# Designing a nanobody against a bacterial YokE-like PH domain

A surface rich in asparagine, glutamine and serine is an awkward place to bind. Water already satisfies its polar groups, so a binder has to replace those hydrogen bonds while finding something nonpolar to lean on. That is the problem at this site on a bacterial YokE-like PH domain-containing protein, where a β-strand runs between helices and loops.

Target sequence: MKFKVYDLNTINQAKAELGFNPNSLNLTVFLGPGNTAAMISYLTMFARDYYNLSFEQNGLLLIKRSKATNKLIKEDYTFIPNEEIQSIQFKSGLLMHRLFVTDRSGKRTIFRTSRFWLGIPWQAQSVKQVADSYGRQ

Starting nanobody sequence: QVQLVESGGGLVQPGGSLRLSCAASGSVPSLNLMGWYRQAPGEQRESVASMNKRGKAYYADSVKGRFTISRDNAKNTVALQMNSLKPEDTAVYYCHAQELPDDTLYFYWGQGTQVTVSS

The predicted pose of the binder on its target:
Amino acid sequence: MKFKVYDLNTINQAKAELGFNPNSLNLTVFLGPGNTAAMISYLTMFARDYYNLSFEQNGLLLIKRSKATNKLIKEDYTFIPNEEIQSIQFKSGLLMHRLFVTDRSGKRTIFRTSRFWLGIPWQAQSVKQVADSYGRQ
Amino acid sequence: QVQLVESGGGLVQPGGSLRLSCAASGSVPSLNLMGWYRQAPGEQRESVASMNKRGKAYYADSVKGRFTISRDNAKNTVALQMNSLKPEDTAVYYCHAQELPDDTLYFYWGQGTQVTVSS
Repeated sequence: MKFKVYDLNTINQAKAELGFNPNSLNLTVFLGPGNTAAMISYLTMFARDYYNLSFEQNGLLLIKRSKATNKLIKEDYTFIPNEEIQSIQFKSGLLMHRLFVTDRSGKRTIFRTSRFWLGIPWQAQSVKQVADSYGRQ
Repeated sequence: QVQLVESGGGLVQPGGSLRLSCAASGSVPSLNLMGWYRQAPGEQRESVASMNKRGKAYYADSVKGRFTISRDNAKNTVALQMNSLKPEDTAVYYCHAQELPDDTLYFYWGQGTQVTVSS
């Protein structure tokens, strides 16, 4: 069933198979137009790329989701090591929240997320934990 | 801004001990996290030990029982006591800090100090 693709056990198994901590915090995100345009300007502007983002001891792990099935594509992962990160900021918005990751050169990547997503019961708690760690109170 | 300066690296025989020290400057009264990473040639940089401002410590499994992290919040210093050193501990050790002055978590790194454990 398609809601099973967001099952936390499925996500954590994928992380463990990649050598990461299965108990690390997960967040469902997508890339916004700004960083999408800067990185993949050849793609259509309306195509969103969805990821599972997890907060690992040594960095940020992004596992891309299939646009057709929303399944995690374990072979299409990106790891952003902490030594490449200058700062992380979380900003609440009216409809969407933004997670800003700024690298050492000053380049910002903007991950967008929401507290409530159909079929993702754990997402609201993840957003709260991220907001408490990085957001303005 | 925060600047981190490490000291205490060097050459030591297997089974020996070293104490690394790191001082943070730049008029930050307290840092959320201070700790140590290491990087051996050809490997990814990895966390060794860290301590939050309340004194809770984390240790990598490979160093538990041998390494002890300590922190002086008043001086903004962190130290790593490394005992029972092994050749596999040979690496550049980086001081690391995280600061949360408002809504942004900032990451800081030292220049690194070499630790060499000769077999």

All structures and outcomes here come from computer prediction, with no experiment behind them. Residues are numbered sequentially along each chain, without an antibody numbering scheme.

In the starting model, the binder's CDR3 loop lies along the target's Gln86–Lys91 strand, while its framework meets the target's Gln57, Asn58, Asn82 and Glu83. Each candidate is built from, and compared with, the parent, meaning the best design so far.

1. The binder is altered by Phe107→Leu, and its predicted grip on the target loosens sharply. In the parent, this CDR3 ring rests against the target's Asn82, Ile85, Gln86 and Ile88, and its backbone hydrogen-bonds to that of Gln86. The candidate cannot be placed reliably. Leucine is hydrophobic too, but probably covers less of this patch than a broad, flat ring.

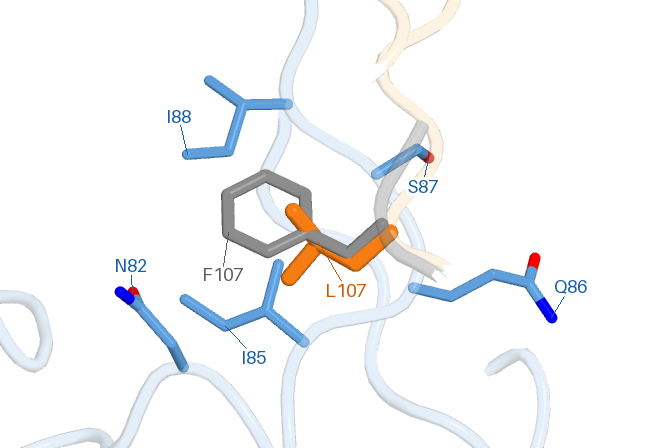
Phe107→Leu overlaid on the parent's pose, with the old side chain gray, the new one orange, and the target's Asn82 and Ile85–Ile88 blue. Dashes in these pictures mark polar contacts in a single prediction; a bond that most other predictions lack is treated as absent in the text.

2. Once Tyr58→Trp/Thr104→Ser/Tyr106→Ala/Phe107→Ile is introduced, the modelled interaction weakens greatly. The original residues all touch the target: Tyr58 in CDR2 at Gln57, Thr104 at Gln89, Tyr106 at Ser87, and Phe107 at the patch around Ile85. No dependable pose emerges. Shrinking the CDR3 side chains may cost packing, but no single substitution can be blamed.

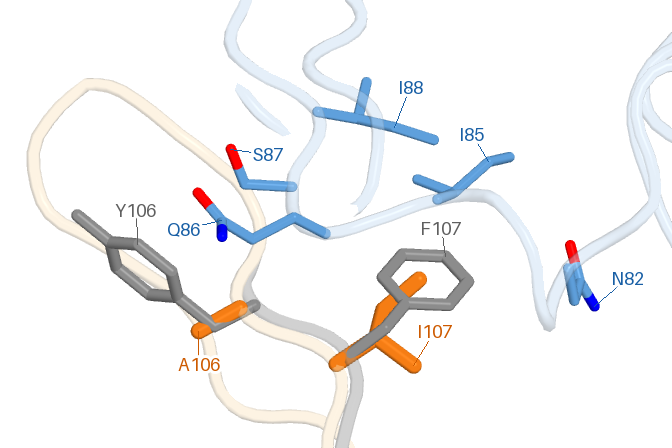
Phe107→Ile and Tyr106→Ala on the parent's pose, beside the target's Asn82 and Ile85–Ile88.

3. Between the parent and its Phe107→Arg variant, the better predicted binder is the parent, by far. The variant's position is uncertain. Arginine is large, but it presumably brings a flexible, water-loving side chain to where the ring covered the target's Ile85 and Ile88.

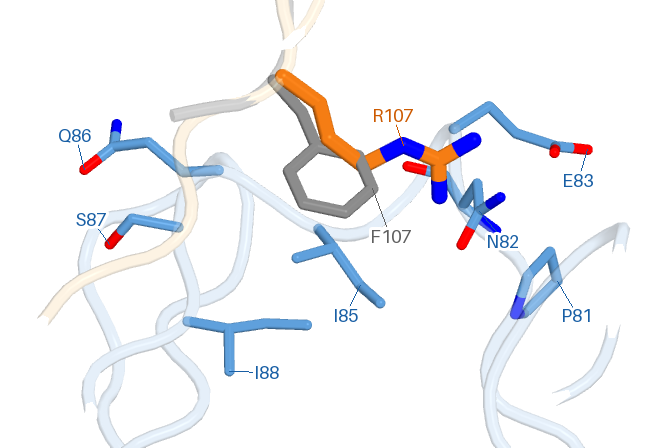
Phe107→Arg on the parent's pose, near the target's Asn82, Glu83, Ile85 and Ile88.

4. Phe107→Pro leaves the binder with a much looser predicted hold. The model offers no convincing complex. Besides removing the aromatic ring, proline lacks a backbone NH, which could disrupt pairing with the target's Gln86.

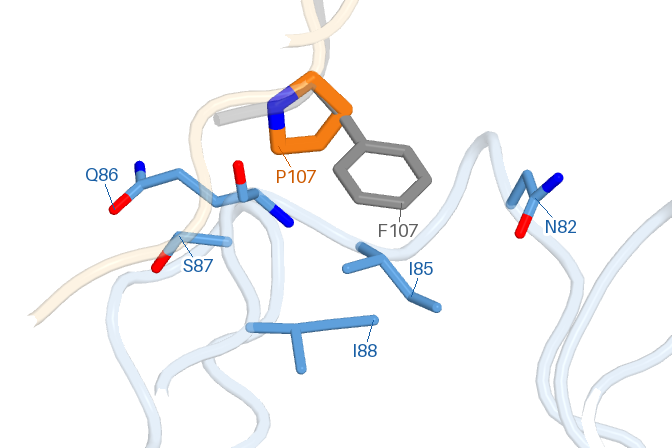
Phe107→Pro on the parent's pose, facing the target's Asn82 and Ile85–Ile88.

5. With Asp103→Leu in CDR3, the computed interaction becomes far weaker. The aspartate hydrogen-bonds to the target's Gln89, lies against Gln89 and Arg136, and forms a salt bridge with Lys91. The candidate has no well-defined pose. A purely nonpolar side chain seems a poor match for such polar neighbors.

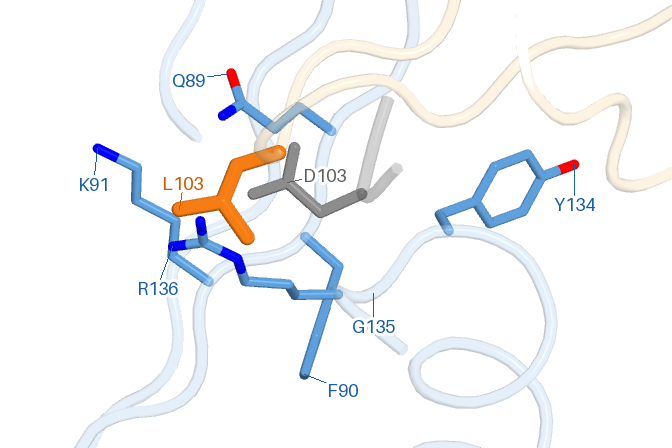
Asp103→Leu with the target's Gln89, Lys91 and Arg136.

6. Of the parent and the Pro29→Ser variant, the variant is expected to bind far better. Neither residue at this CDR1 position makes lasting contact with the target, so contacts do not explain the gain. Releasing proline's backbone constraint may let the binder's loops settle differently. This candidate becomes the parent.

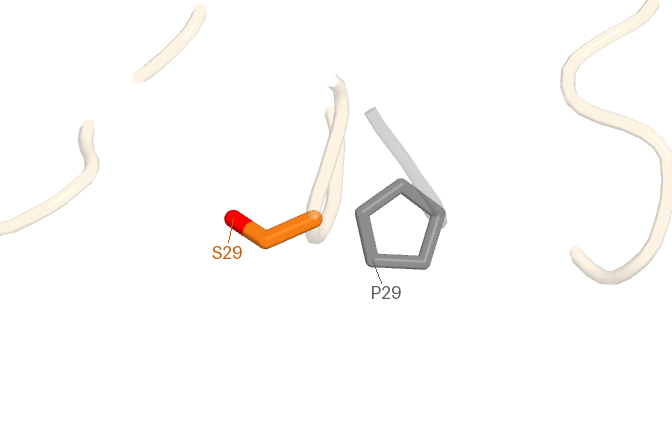
Pro29→Ser, with no target residue close enough to show.

7. The binder receives Asp102→Leu, and its modelled grip slackens considerably. This CDR3 aspartate forms a salt bridge with the target's Arg136 in the starting design, but in the current parent it only grazes Tyr134. So slight a contact does not account for the candidate's lack of a reliable pose. Aspartate may instead help shape the loop or suit its exposure to water.

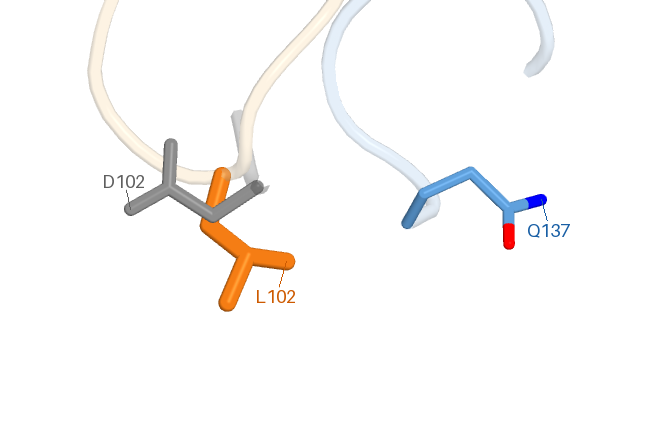
Asp102→Leu on the parent's pose, near the target's Gln137.

8. Once Phe107→Asn is in place, the predicted interaction falls off steeply. The parent's ring covers the target's Asn82, Ile85 and Ile88, whereas the candidate cannot be docked with any certainty. A small amide could in principle hydrogen-bond to Asn82, but it likely offers the isoleucines too little nonpolar surface.

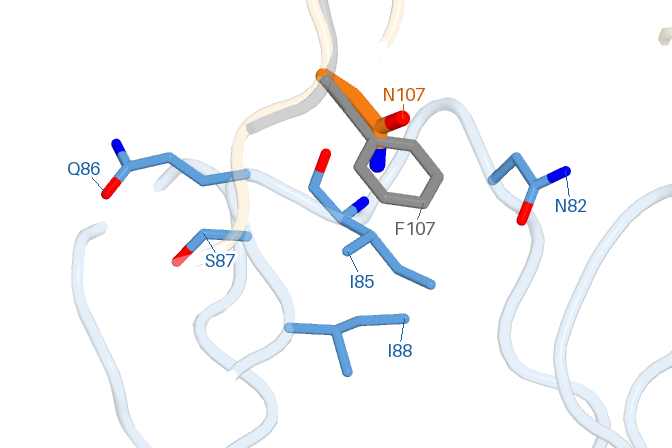
Asn in place of Phe107, overlaid on the parent's pose by the target's Asn82, Ile85 and Ile88.

9. Comparing the parent with Phe107→Ile, now made alone, the prediction strongly favors the parent. The variant finds no settled position. Isoleucine keeps the hydrophobicity and generally suits β-strands, so the ring's reach and shape appear to matter against the target's Asn82, Ile85 and Ile88.

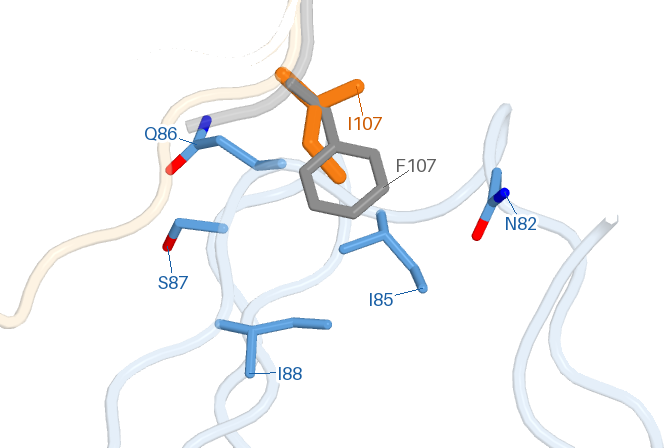
Phe107→Ile on the parent's pose, alongside the target's Asn82, Ile85 and Ile88.

10. Altered by Tyr106→Asn, the binder is predicted to hold the target much less tightly. The CDR3 tyrosine lies against the target's Ser87, and the asparagine version yields no trustworthy arrangement. A polar partner for serine sounds reasonable, but the useful feature here may be a broad ring lying over the strand.

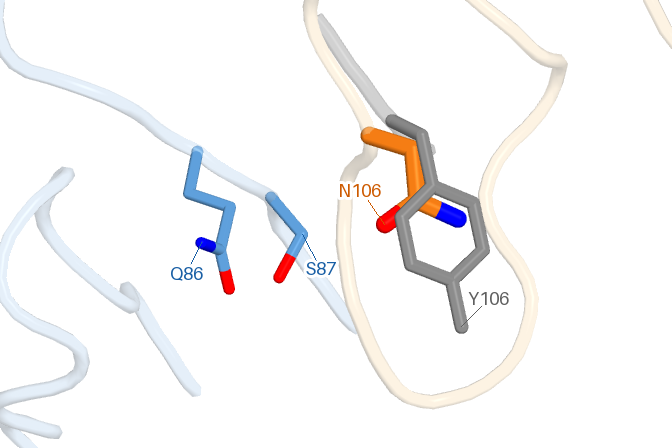
Tyr106→Asn on the parent's pose, next to the target's Gln86 and Ser87.

11. When Thr104→Trp is introduced, the computed interaction weakens drastically. The small CDR3 threonine both hydrogen-bonds to the target's Gln89 and nestles against it. The candidate's pose is unresolved. Tryptophan removes the hydroxyl and may be too bulky to let the two backbones sit close.

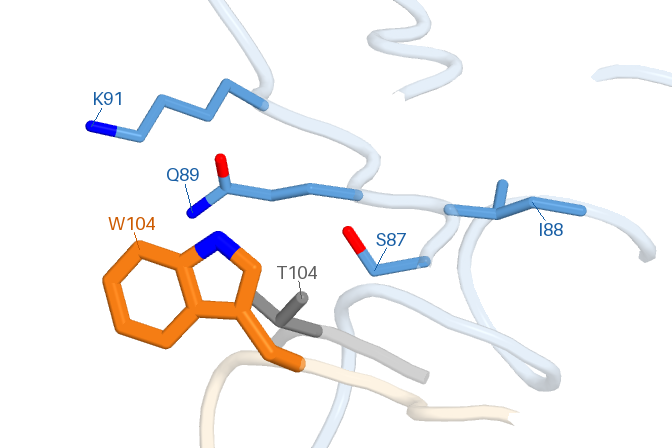
Thr104→Trp on the parent's pose, among the target's Ser87, Ile88, Gln89 and Lys91.

12. Of the parent and the Ala57→Ile variant, the better predicted binder is the variant. This CDR2 position has no steady contact with the target before or after. Elsewhere, however, the binder's Asp103 gains a backbone-to-backbone hydrogen bond with the target's Phe90, extending the pairing along the strand. That may contribute, though how the substitution brings it about is unclear. Ile57 joins Ser29 in the new parent.

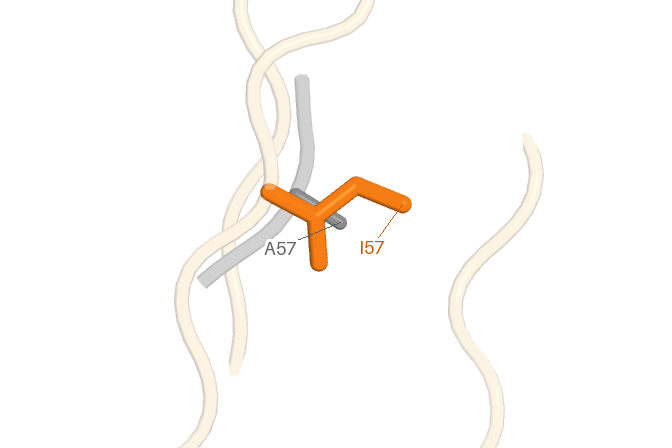
Ala57→Ile, with no target residue near enough to draw.

13. The binder takes on Asp102→Pro, and its expected grip loosens greatly. The aspartate still only brushes the target's Tyr134, and the candidate has no credible pose. Since leucine also fares badly here, the loop may need aspartate's polarity or backbone preferences more than any direct contact.

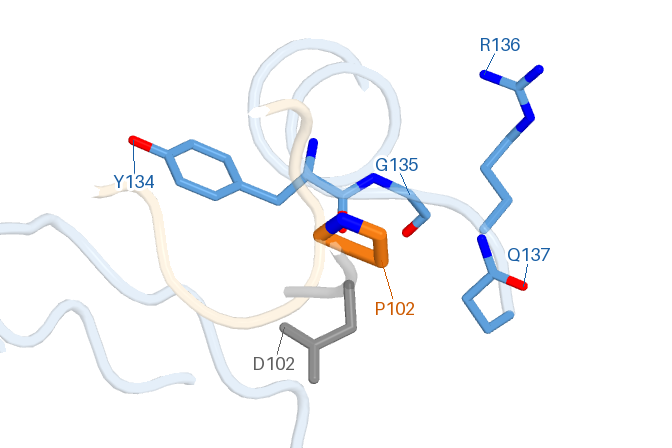
Asp102→Pro on the parent's pose, near the target's Tyr134–Gln137.

14. After Val28→Ile, the predicted interaction persists about as before. Neither of these similar CDR1 side chains stays in touch with the target. The binder's Phe107 loses its packing against the target's Gln86, a contact that comes and goes between models and seems to matter little. The parent is retained.

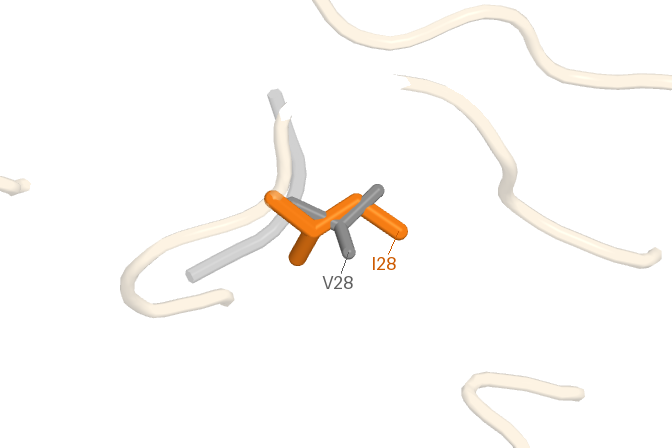
Val28→Ile, with no target residue in drawing range.

15. Set against Phe107→Leu, tried again on this newer background, the parent is by far the better predicted binder. This time the variant's contacts can be read. Leucine still touches the target's Asn82 and Ile85, keeps the backbone bond to Gln86, and adds a hydrogen bond from its backbone to the target's Arg104. It no longer packs against Gln86 or Ile88, however, which suggests that reaching Ile88 is an important part of the ring's job.

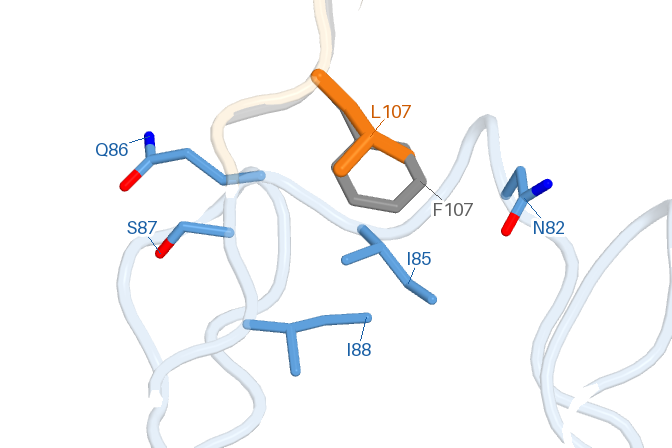
Phe107→Leu with the target's Asn82, Ile85, Gln86 and Ile88.

16. The binder is changed by Thr104→Phe, which loosens its modelled hold substantially. In this parent, threonine packs against the target's Gln89 without the earlier hydrogen bond. The candidate cannot be positioned reliably. Taken with the tryptophan result, this points to crowding or a loss of threonine's strand-friendly shape, more than to the missing hydroxyl alone.

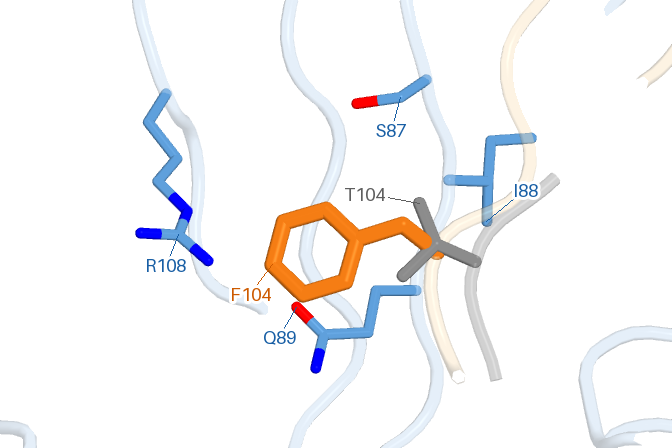
Thr104→Phe beside the target's Ser87, Ile88, Gln89 and Arg108.

17. Once Glu99→Tyr/Pro101→Ile/Asp103→Gln/Tyr106→Phe is introduced in CDR3, the predicted interaction strengthens. Positions 99 and 101 make no persistent target contact in either form. The parent's Asp103, no longer salt-bridged to the target's Lys91, hydrogen-bonds to and packs against Gln89. Glutamine trades those contacts for packing on the target's Tyr134 and keeps the backbone bond to Phe90. Phe106 rests on the target's Ser87 as tyrosine did. The charge at 103 and the hydroxyl at 106 thus look dispensable in this setting, but no one substitution can take the credit. All four carry forward.

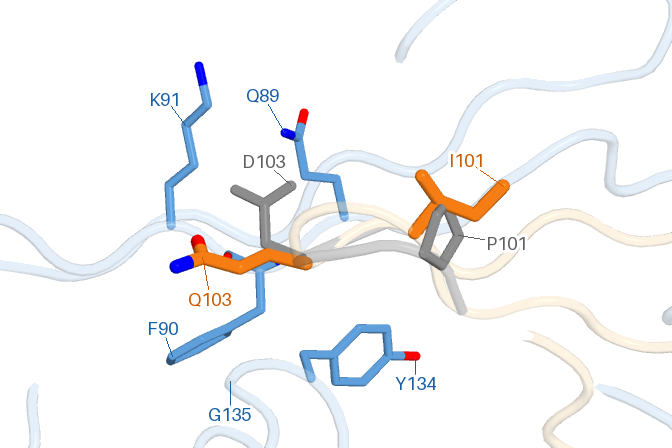
Asp103→Gln and Pro101→Ile near the target's Gln89, Phe90, Lys91 and Tyr134.

18. Between the parent and the Leu105→Thr variant, neither is clearly the better predicted binder. Threonine preserves this CDR3 position's backbone bond to the target's Ile88 and its packing on Tyr134. The binder's Asn32 gains a hydrogen bond to the backbone of the target's Ser133, while its Leu100 loses contact with the target's Tyr134 and its Gln103 loses the backbone bond to Phe90. These changes may roughly cancel, and the parent stays.

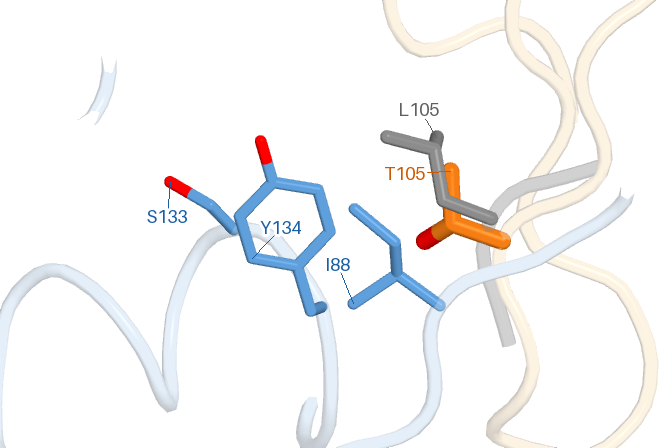
Leu105→Thr with the target's Ile88, Ser133 and Tyr134.

The best design overall is candidate 17, carrying Pro29→Ser/Ala57→Ile/Glu99→Tyr/Pro101→Ile/Asp103→Gln/Tyr106→Phe. Its interface is modelled with confidence, and it is predicted to bind far better than the starting nanobody.

Final sequence: QVQLVESGGGLVQPGGSLRLSCAASGSVSSLNLMGWYRQAPGEQRESVASMNKRGKIYYADSVKGRFTISRDNAKNTVALQMNSLKPEDTAVYYCHAQYLIDQTLFFYWGQGTQVTVSS

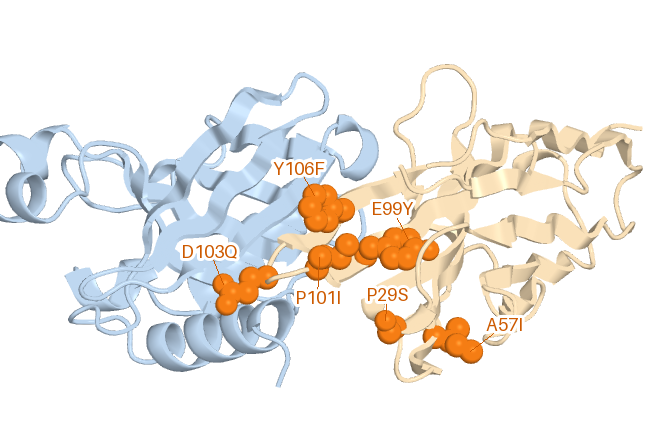
The final complex, with the target pale blue, the binder pale orange, and side chains that differ from the start as orange spheres.

For this target, the predictions favor a CDR3 that pairs with the strand, joining the backbones of binder positions 103, 105 and 107 to the target's Phe90, Ile88 and Gln86. The binder's Tyr37, Arg45, Ser47, Tyr58 and Trp109 support it through the target's Gln57, Asn58, Asn82 and Glu83, though none of them is varied alone. Away from the interface, serine at binder position 29 and isoleucine at 57 are favored, apparently for indirect reasons.

Along CDR3, the models prefer phenylalanine at 107, spanning the target's Asn82, Ile85 and Ile88, and an aromatic ring at 106 over Ser87. They favor compact threonine at 104 against Gln89, a polar side chain at 103, and aspartate at 102. Position 105 accepts leucine or threonine against the target's Tyr134, which the binder's Leu100 and Gln103 also touch. The predictions argue against smaller, charged or proline replacements at 107, asparagine at 106, bulky aromatics at 104, leucine at 103, and leucine or proline at 102.